# A minibinder against an SgcJ/EcaC family oxidoreductase

The starting design is a 74-residue minibinder whose two helices lie across strands of the target, an SgcJ/EcaC family oxidoreductase from Rhodobacterales.

Target sequence: MPKSRKDAIIALANDYAAAWTSHNGVFVADHFTDDGQITVNNGDLLTGHKAIAEMAEGFYAAFPDLHLMCDDIRVSGNHALFVWTFYGHHSETKAFTKVSGWEEWDVSDDIKIKSSRGWFDAEDFAAQISGKSS

Starting design: DEDDDDEDSDAEQMLIDYLDVMDALLEFFNKNGGFVNPDDDDDDDESESSKEMLKSMIRFMFSIFEDFLKEILQ

Modelled complex:
């Protein structure tokens, strides 16, 4: 198939999910360009590997057994849609939490994430952490 | 006479790729808090989350569509 760039972006998505599951924030950040950017739920824009790794370490502190799955990856030119599910137990409440979301990617020529906009249902997330959803 | 036929094949694949992304976005939206049914009574927080999700989807779809148009209009 003459879609080696598309195949490379698919591989990037699977490796990114594995990096999140490895509990290594630096490895997560390594999937971004040097000046790569991410925002989650239209929050603060995080730029560069240090900020991105610190974000990931914050999630690991809140969910010490965090797993992230790549549910789907779709590619159109330099854009990609990464659909994910994460699950784990919250470190303070011990509540099992499982949420799905997506990241909208701009992908660089050397197959790194230049920009990511992530979304998930923050109200559902908070309700699960407190244990009120069940 | 060799130019136009090759570009039509590339444009078709780009359209398919765009539609693939749109299908996945719509499927996610439908599964995870899409349109609030006007007859639903109590989903205030879903209403706000659904609006923000829809805005994000629309912005992303426009971004992809704009890049698609730039590619096919070259």
């Amino acid at each position: 198939m003459p879609k080696s760039r598309k195949d490379a972006i698919i591989a990037l998505a699977n490796d990114y999910a594995a990096a999140w599951t490895s509990h290594n924030g630096v490895f997560v950040a390594d999937h971004f360009t040097d000046d790569g950017q991410i925002t989650v739920n239209n929050g603060d824009l995080l730029t560069g590997h240090k900020a991105i790794a610190e974000m990931a370490e914050g999630f690991y502190a809140a969910f010490p057994d965090l797993h992230l799955m790549c549910d789907d990856i779709r590619v159109s030119g330099n854009h990609a849609l990464f659909v994910w599910t994460f699950y784990g137990h919250h470190s303070e409440t011990k509540a099992f939490t499982k949420v799905s979301g997506w990241e909208e990617w701009d992908v660089s020529d050397d197959i790194k994430i230049k920009s990511s906009r992530g979304w998930f249902d923050a109200e559902d997330f908070a309700a699960q952490i407190s244990g009120k959803s069940s | 006479d060799e130019d136009d036929d090759d570009e039509d094949s590339d444009a078709e694949q780009m359209l398919i790729d765009y539609l693939d992304v749109m299908d996945a976005l719509l499927e996610f939206f439908n599964k995870n808090g899409g349109f609030v049914n006007p007859d639903d009574d109590d989903d205030d927080d879903e209403s706000e989350s659904s609006k923000e999700m829809l805005k994000s989807m629309i912005r992303f779809m426009f971004s992809i569509f704009e890049d698609f148009l730039k590619e096919i209009l070259q």

On binder helix 1, D17 forms a salt bridge with target K6, while D20, V21 and A24 gather around target R74. Binder L25 and F28 cover a nonpolar patch that includes target L81, V83 and W102. From helix 2, M53 and M57 meet target W102, and F60, I64 and D67 surround target H79.

All structures and binding outcomes here are computed predictions, and none has been measured. Substitutions are in the binder, and each mutant is compared with the reference, the best design so far.

## F28→H

Binder F28 lies against target V83, S100, G101 and W102. With histidine there, the mutant ranks about level with the reference, which stays.

The smaller, more polar ring keeps only target V83, and binder F60 loses target L81. A new hydrogen bond from binder E52 to target N42 may offset these losses.

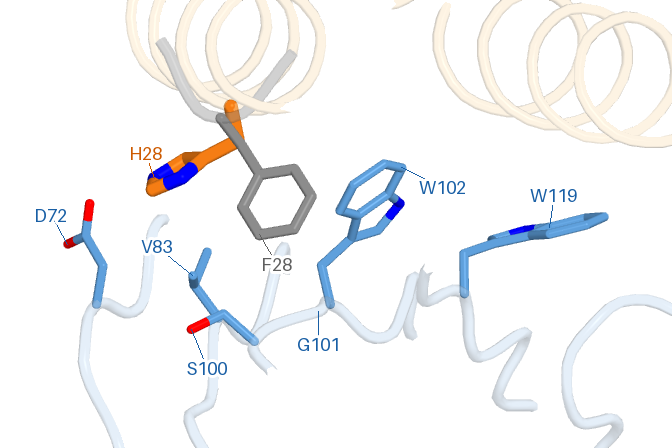
F28→H near target V83, S100, G101 and W102, with the old side chain gray, the new one orange and target residues blue. Dashes in these pictures mark polar contacts in a single prediction; the text counts only contacts that most of the models share.

## E2→D and V21→I

Binder E2 has no lasting target contact, and V21 rests on target R74. Predicted binding is essentially unchanged, so neither substitution is kept.

D2 remains free, while the larger isoleucine adds target S76 and L81. More contact does not necessarily earn a higher rank.

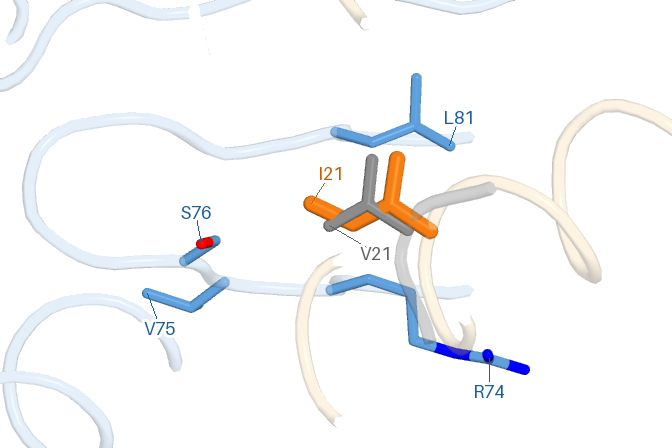
V21→I with target R74, V75, S76 and L81.

## S47→T, S56→G and M57→F

Binder S47 is a loop residue without a partner. In helix 2, S56 grazes target W102 and E104, and M57 leans on W102. This mutant is predicted to bind more tightly and becomes the reference.

G56 now also brushes target W119, and F57 touches W102 only lightly. Binder S49 gains a hydrogen bond to target E123, while D67 keeps only its hydrogen bond to target H79. Helix 2 may have settled differently, but no single substitution can be credited.

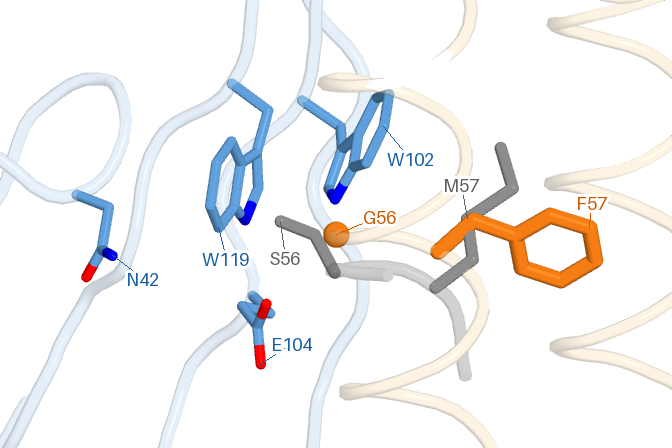
S56→G and M57→F with target N42, W102, E104 and W119.

## E12→K, E52→Q and F62→G

Binder E12 and F62 make no regular target contact, and E52 skims target W119. The mutant ranks higher, and all three substitutions carry forward.

Q52 sits more fully against target W119, while K12 and G62 stay out of contact. A neutral amide may suit the indole ring better than a carboxylate, though its effect is not isolated.

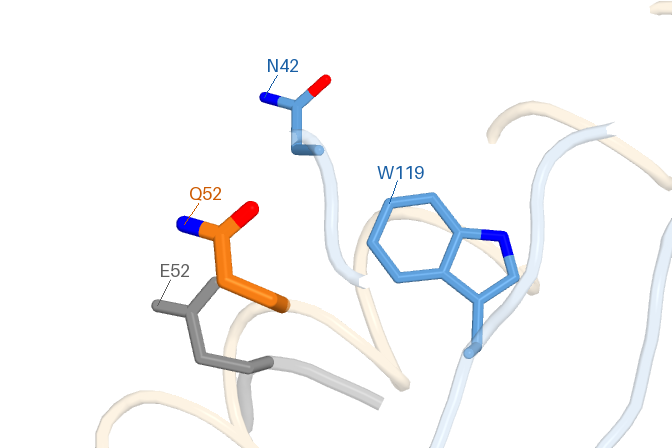
E52→Q beside target N42 and W119.

## F28→H on the updated reference

Binder F28 still spans target V83 through its contacts with S100, G101 and W102. This time the histidine mutant is predicted to bind more weakly and is dropped.

H28 again holds only target V83. Binder N32 reaches target W102 and Q52 hydrogen-bonds to target N42, but binder V21, T47 and S49 lose contact with target L81, E123 and D121, respectively. Histidine covers the patch less fully in both backgrounds, and the cost seems to depend on what else shifts.

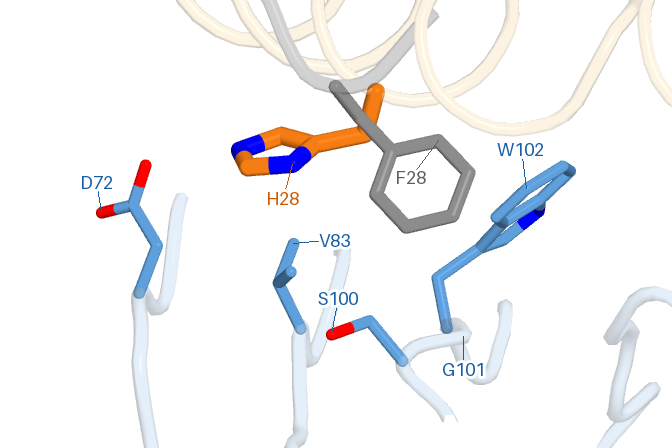
F28→H with target D72, V83, S100, G101 and W102.

## D17→T, M53→K and D67→Y

Binder D17 pairs with target K6 and touches S76. Binder M53 lies on target F120 and D121, and D67 hydrogen-bonds to target H79. The mutant ranks far lower and is discarded.

No reliable bound arrangement emerges. Removing a salt bridge, putting charge beside aromatic rings and replacing a hydrogen-bonding aspartate with a bulky ring could each contribute.

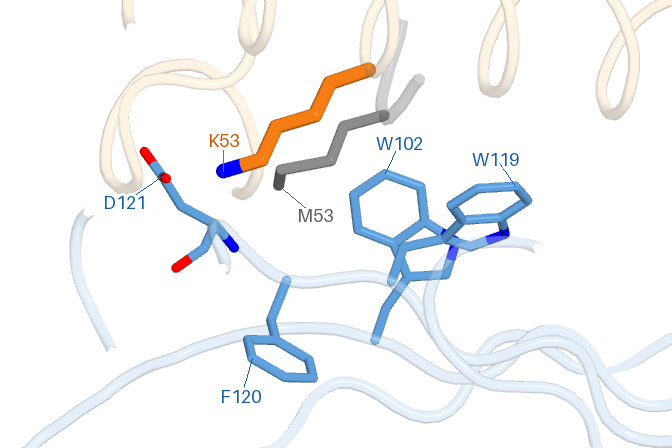
M53→K, laid onto the earlier design's pose, with target W102, W119, F120 and D121.

## E48→N and I64→E

Binder E48 just reaches target E123, and I64 nestles against target S76 and H79. Predicted binding is much weaker, so the reference stands.

The mutant's placement is too uncertain to assign contacts. A carboxylate in place of isoleucine would be costly to shield from water, making I64→E the likelier cause.

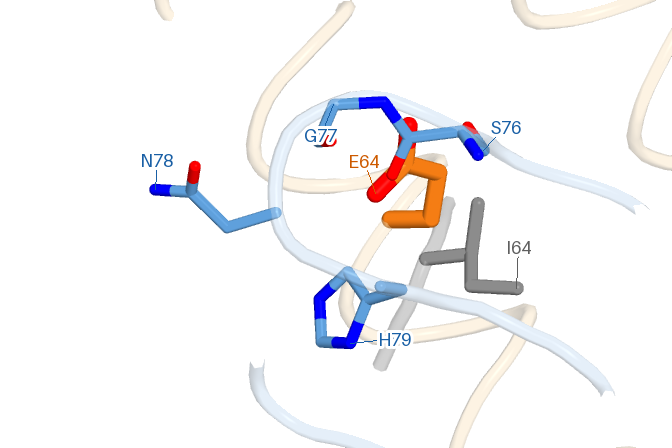
I64→E, overlaid on the earlier design's pose, with target S76, G77, N78 and H79.

## E48→Q, I64→L and D67→H

Binder E48 borders target E123, while I64 and D67 both engage target H79. This combination ranks far lower and is not kept.

It also lacks a dependable docked position. Leucine preserves nonpolar character, so isoleucine's shape may matter, or the loss of the aspartate's hydrogen bond may dominate.

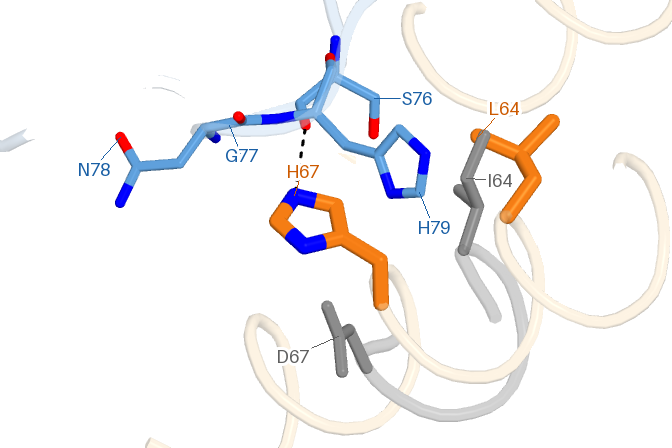
D67→H and I64→L near target S76, G77, N78 and H79.

## D17→I, F28→Y and F57→V

Binder D17 supplies the salt bridge to target K6, F28 covers the patch around target V83, and F57 grazes target W102. The mutant is predicted to bind far more weakly and is set aside.

The complex cannot be modelled with confidence. Isoleucine cannot pair with lysine, tyrosine brings a hydroxyl to a largely nonpolar site, and valine has less reach. Any of these could be responsible.

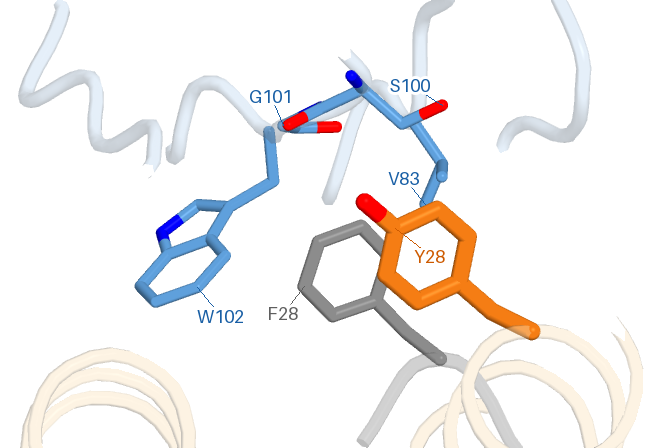
F28→Y with target V83, S100, G101 and W102.

## E2→M, R59→S and F68→I

Binder R59 sits near the like-charged target R117, whereas E2 and F68 have no consistent partner. The ranking hardly moves, and the reference is retained.

S59 hydrogen-bonds to target R117, and the other two positions remain free. Relieving the apparent repulsion brings no net benefit in this combination.

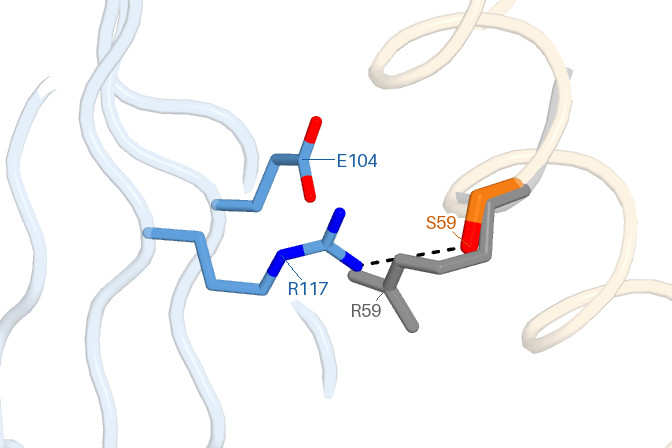
R59→S beside target E104 and R117.

## F29→K, S50→Q and F60→A

Binder F29 brushes target W102, and S50 brushes target D121. Binder F60 lies across target H79, L81 and E104. The mutant falls far below the reference and is rejected.

No trustworthy binding mode is found. Alanine probably leaves a gap where the F60 ring sat, and lysine at 29 may disturb the nonpolar surface further.

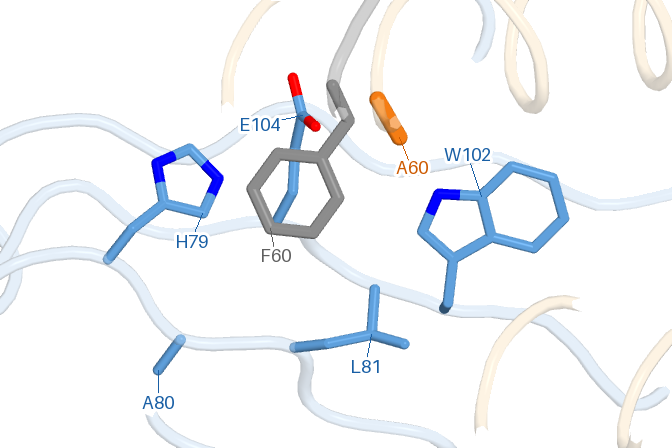
F60→A with target H79, A80, L81, W102 and E104.

## E2→M, D5→E and S63→T

Binder E2 and D5 lie outside the interface, and S63 lightly touches target H79. Tighter binding is predicted, making this the new reference.

T63 touches target H79 just as lightly, and M2 and E5 gain no partner. The contacts do not explain the improvement.

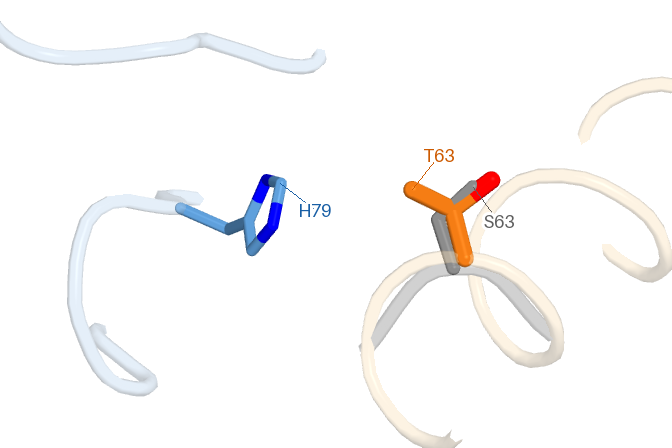
S63→T next to target H79.

## S50→E

Binder S50, early in helix 2, now has no persistent target contact. The glutamate mutant ranks lower, and serine stays.

E50 brings its negative charge close to target D121, so repulsion is the likely reason.

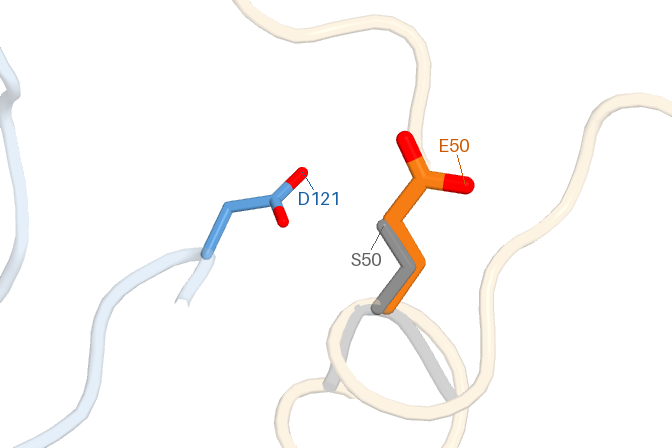
S50→E next to target D121.

## V21→I and F28→H

Binder V21 contacts target R74 and L81, and F28 contacts target V83, S100, G101 and W102. Together, the substitutions are predicted to weaken binding greatly, and neither is kept.

I21 adds target V75 and S76, while H28 retains only target V83 and W102. Binder S49 loses its hydrogen bonds to target E123 and the A122 backbone. Both substitutions were tolerated in the starting background, so the damage may reflect their combination or a shift in the updated interface.

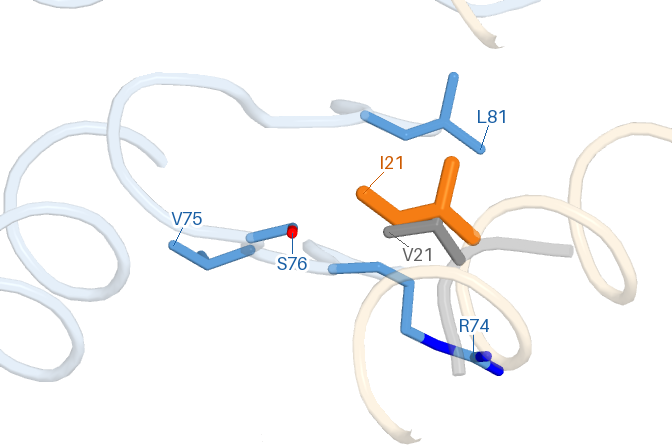
V21→I with target R74, V75, S76 and L81.

## L25→F and E48→Q

Binder L25 rests on target L81 and W102, and E48 skims target E123. The mutant ranks higher and replaces the reference.

Both positions keep their partners. Phenylalanine may fill the nonpolar patch better, and glutamine removes a negative charge near target E123, but their contributions cannot be separated.

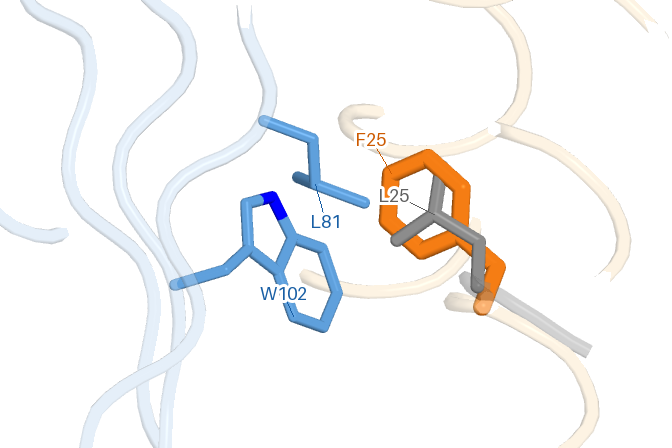
L25→F against target L81 and W102.

## E71→H

Binder E71, near the end of helix 2, has no stable target contact. The mutant is predicted to bind more tightly and is adopted.

H71 has no partner either, so direct contacts offer no explanation. A reduction in the binder's strong negative charge is one possibility.

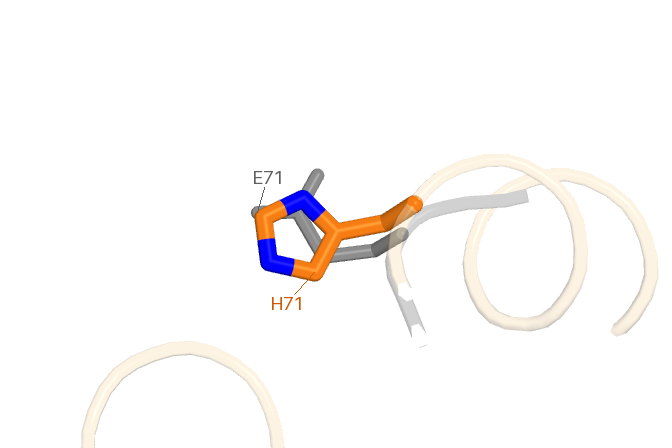
E71→H, with no target residue close enough to be drawn.

## The resulting design

The E71→H mutant is the best design overall. It ranks far above the start and has a confidently predicted interface. It carries E2→M, D5→E, E12→K, L25→F, S47→T, E48→Q, E52→Q, S56→G, M57→F, F62→G, S63→T and E71→H.

Final design: DMDDEDEDSDAKQMLIDYLDVMDAFLEFFNKNGGFVNPDDDDDDDETQSSKQMLKGFIRFMGTIFEDFLKHILQ

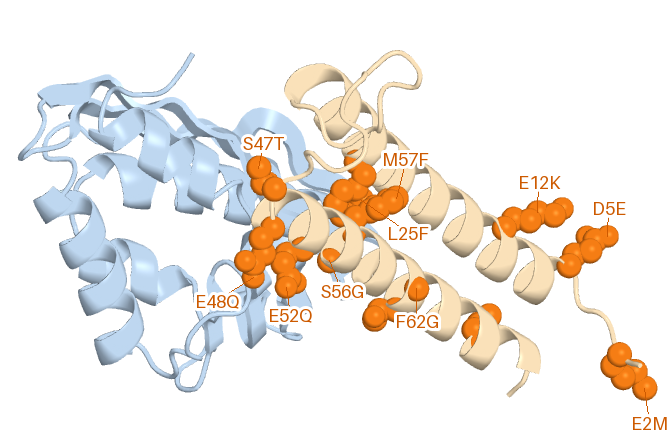
The final complex, with the target pale blue, the binder pale orange and side chains that differ from the start as orange spheres.

## What this target wants

The predictions favor a broad nonpolar face over target L81, V83 and W102, supplied by binder F25, F28, F29, M53, F57 and F60. Phenylalanine at 28 has the most direct support, since histidine covers less and never improves the rank. Binder I64 extends this face to target S76 and H79.

Around that core, the favored design places binder D17 against target K6, D20 and D23 against target R74, and D67 against target H79. Binder S49 hydrogen-bonds to target A122 and E123, and neutral Q52 rests on target W119.

The predictions argue against an acid at binder position 50, near target D121. They also discourage charging positions 29, 53 or 64, shrinking F60, or replacing D17 or D67, although that evidence comes only from combined substitutions.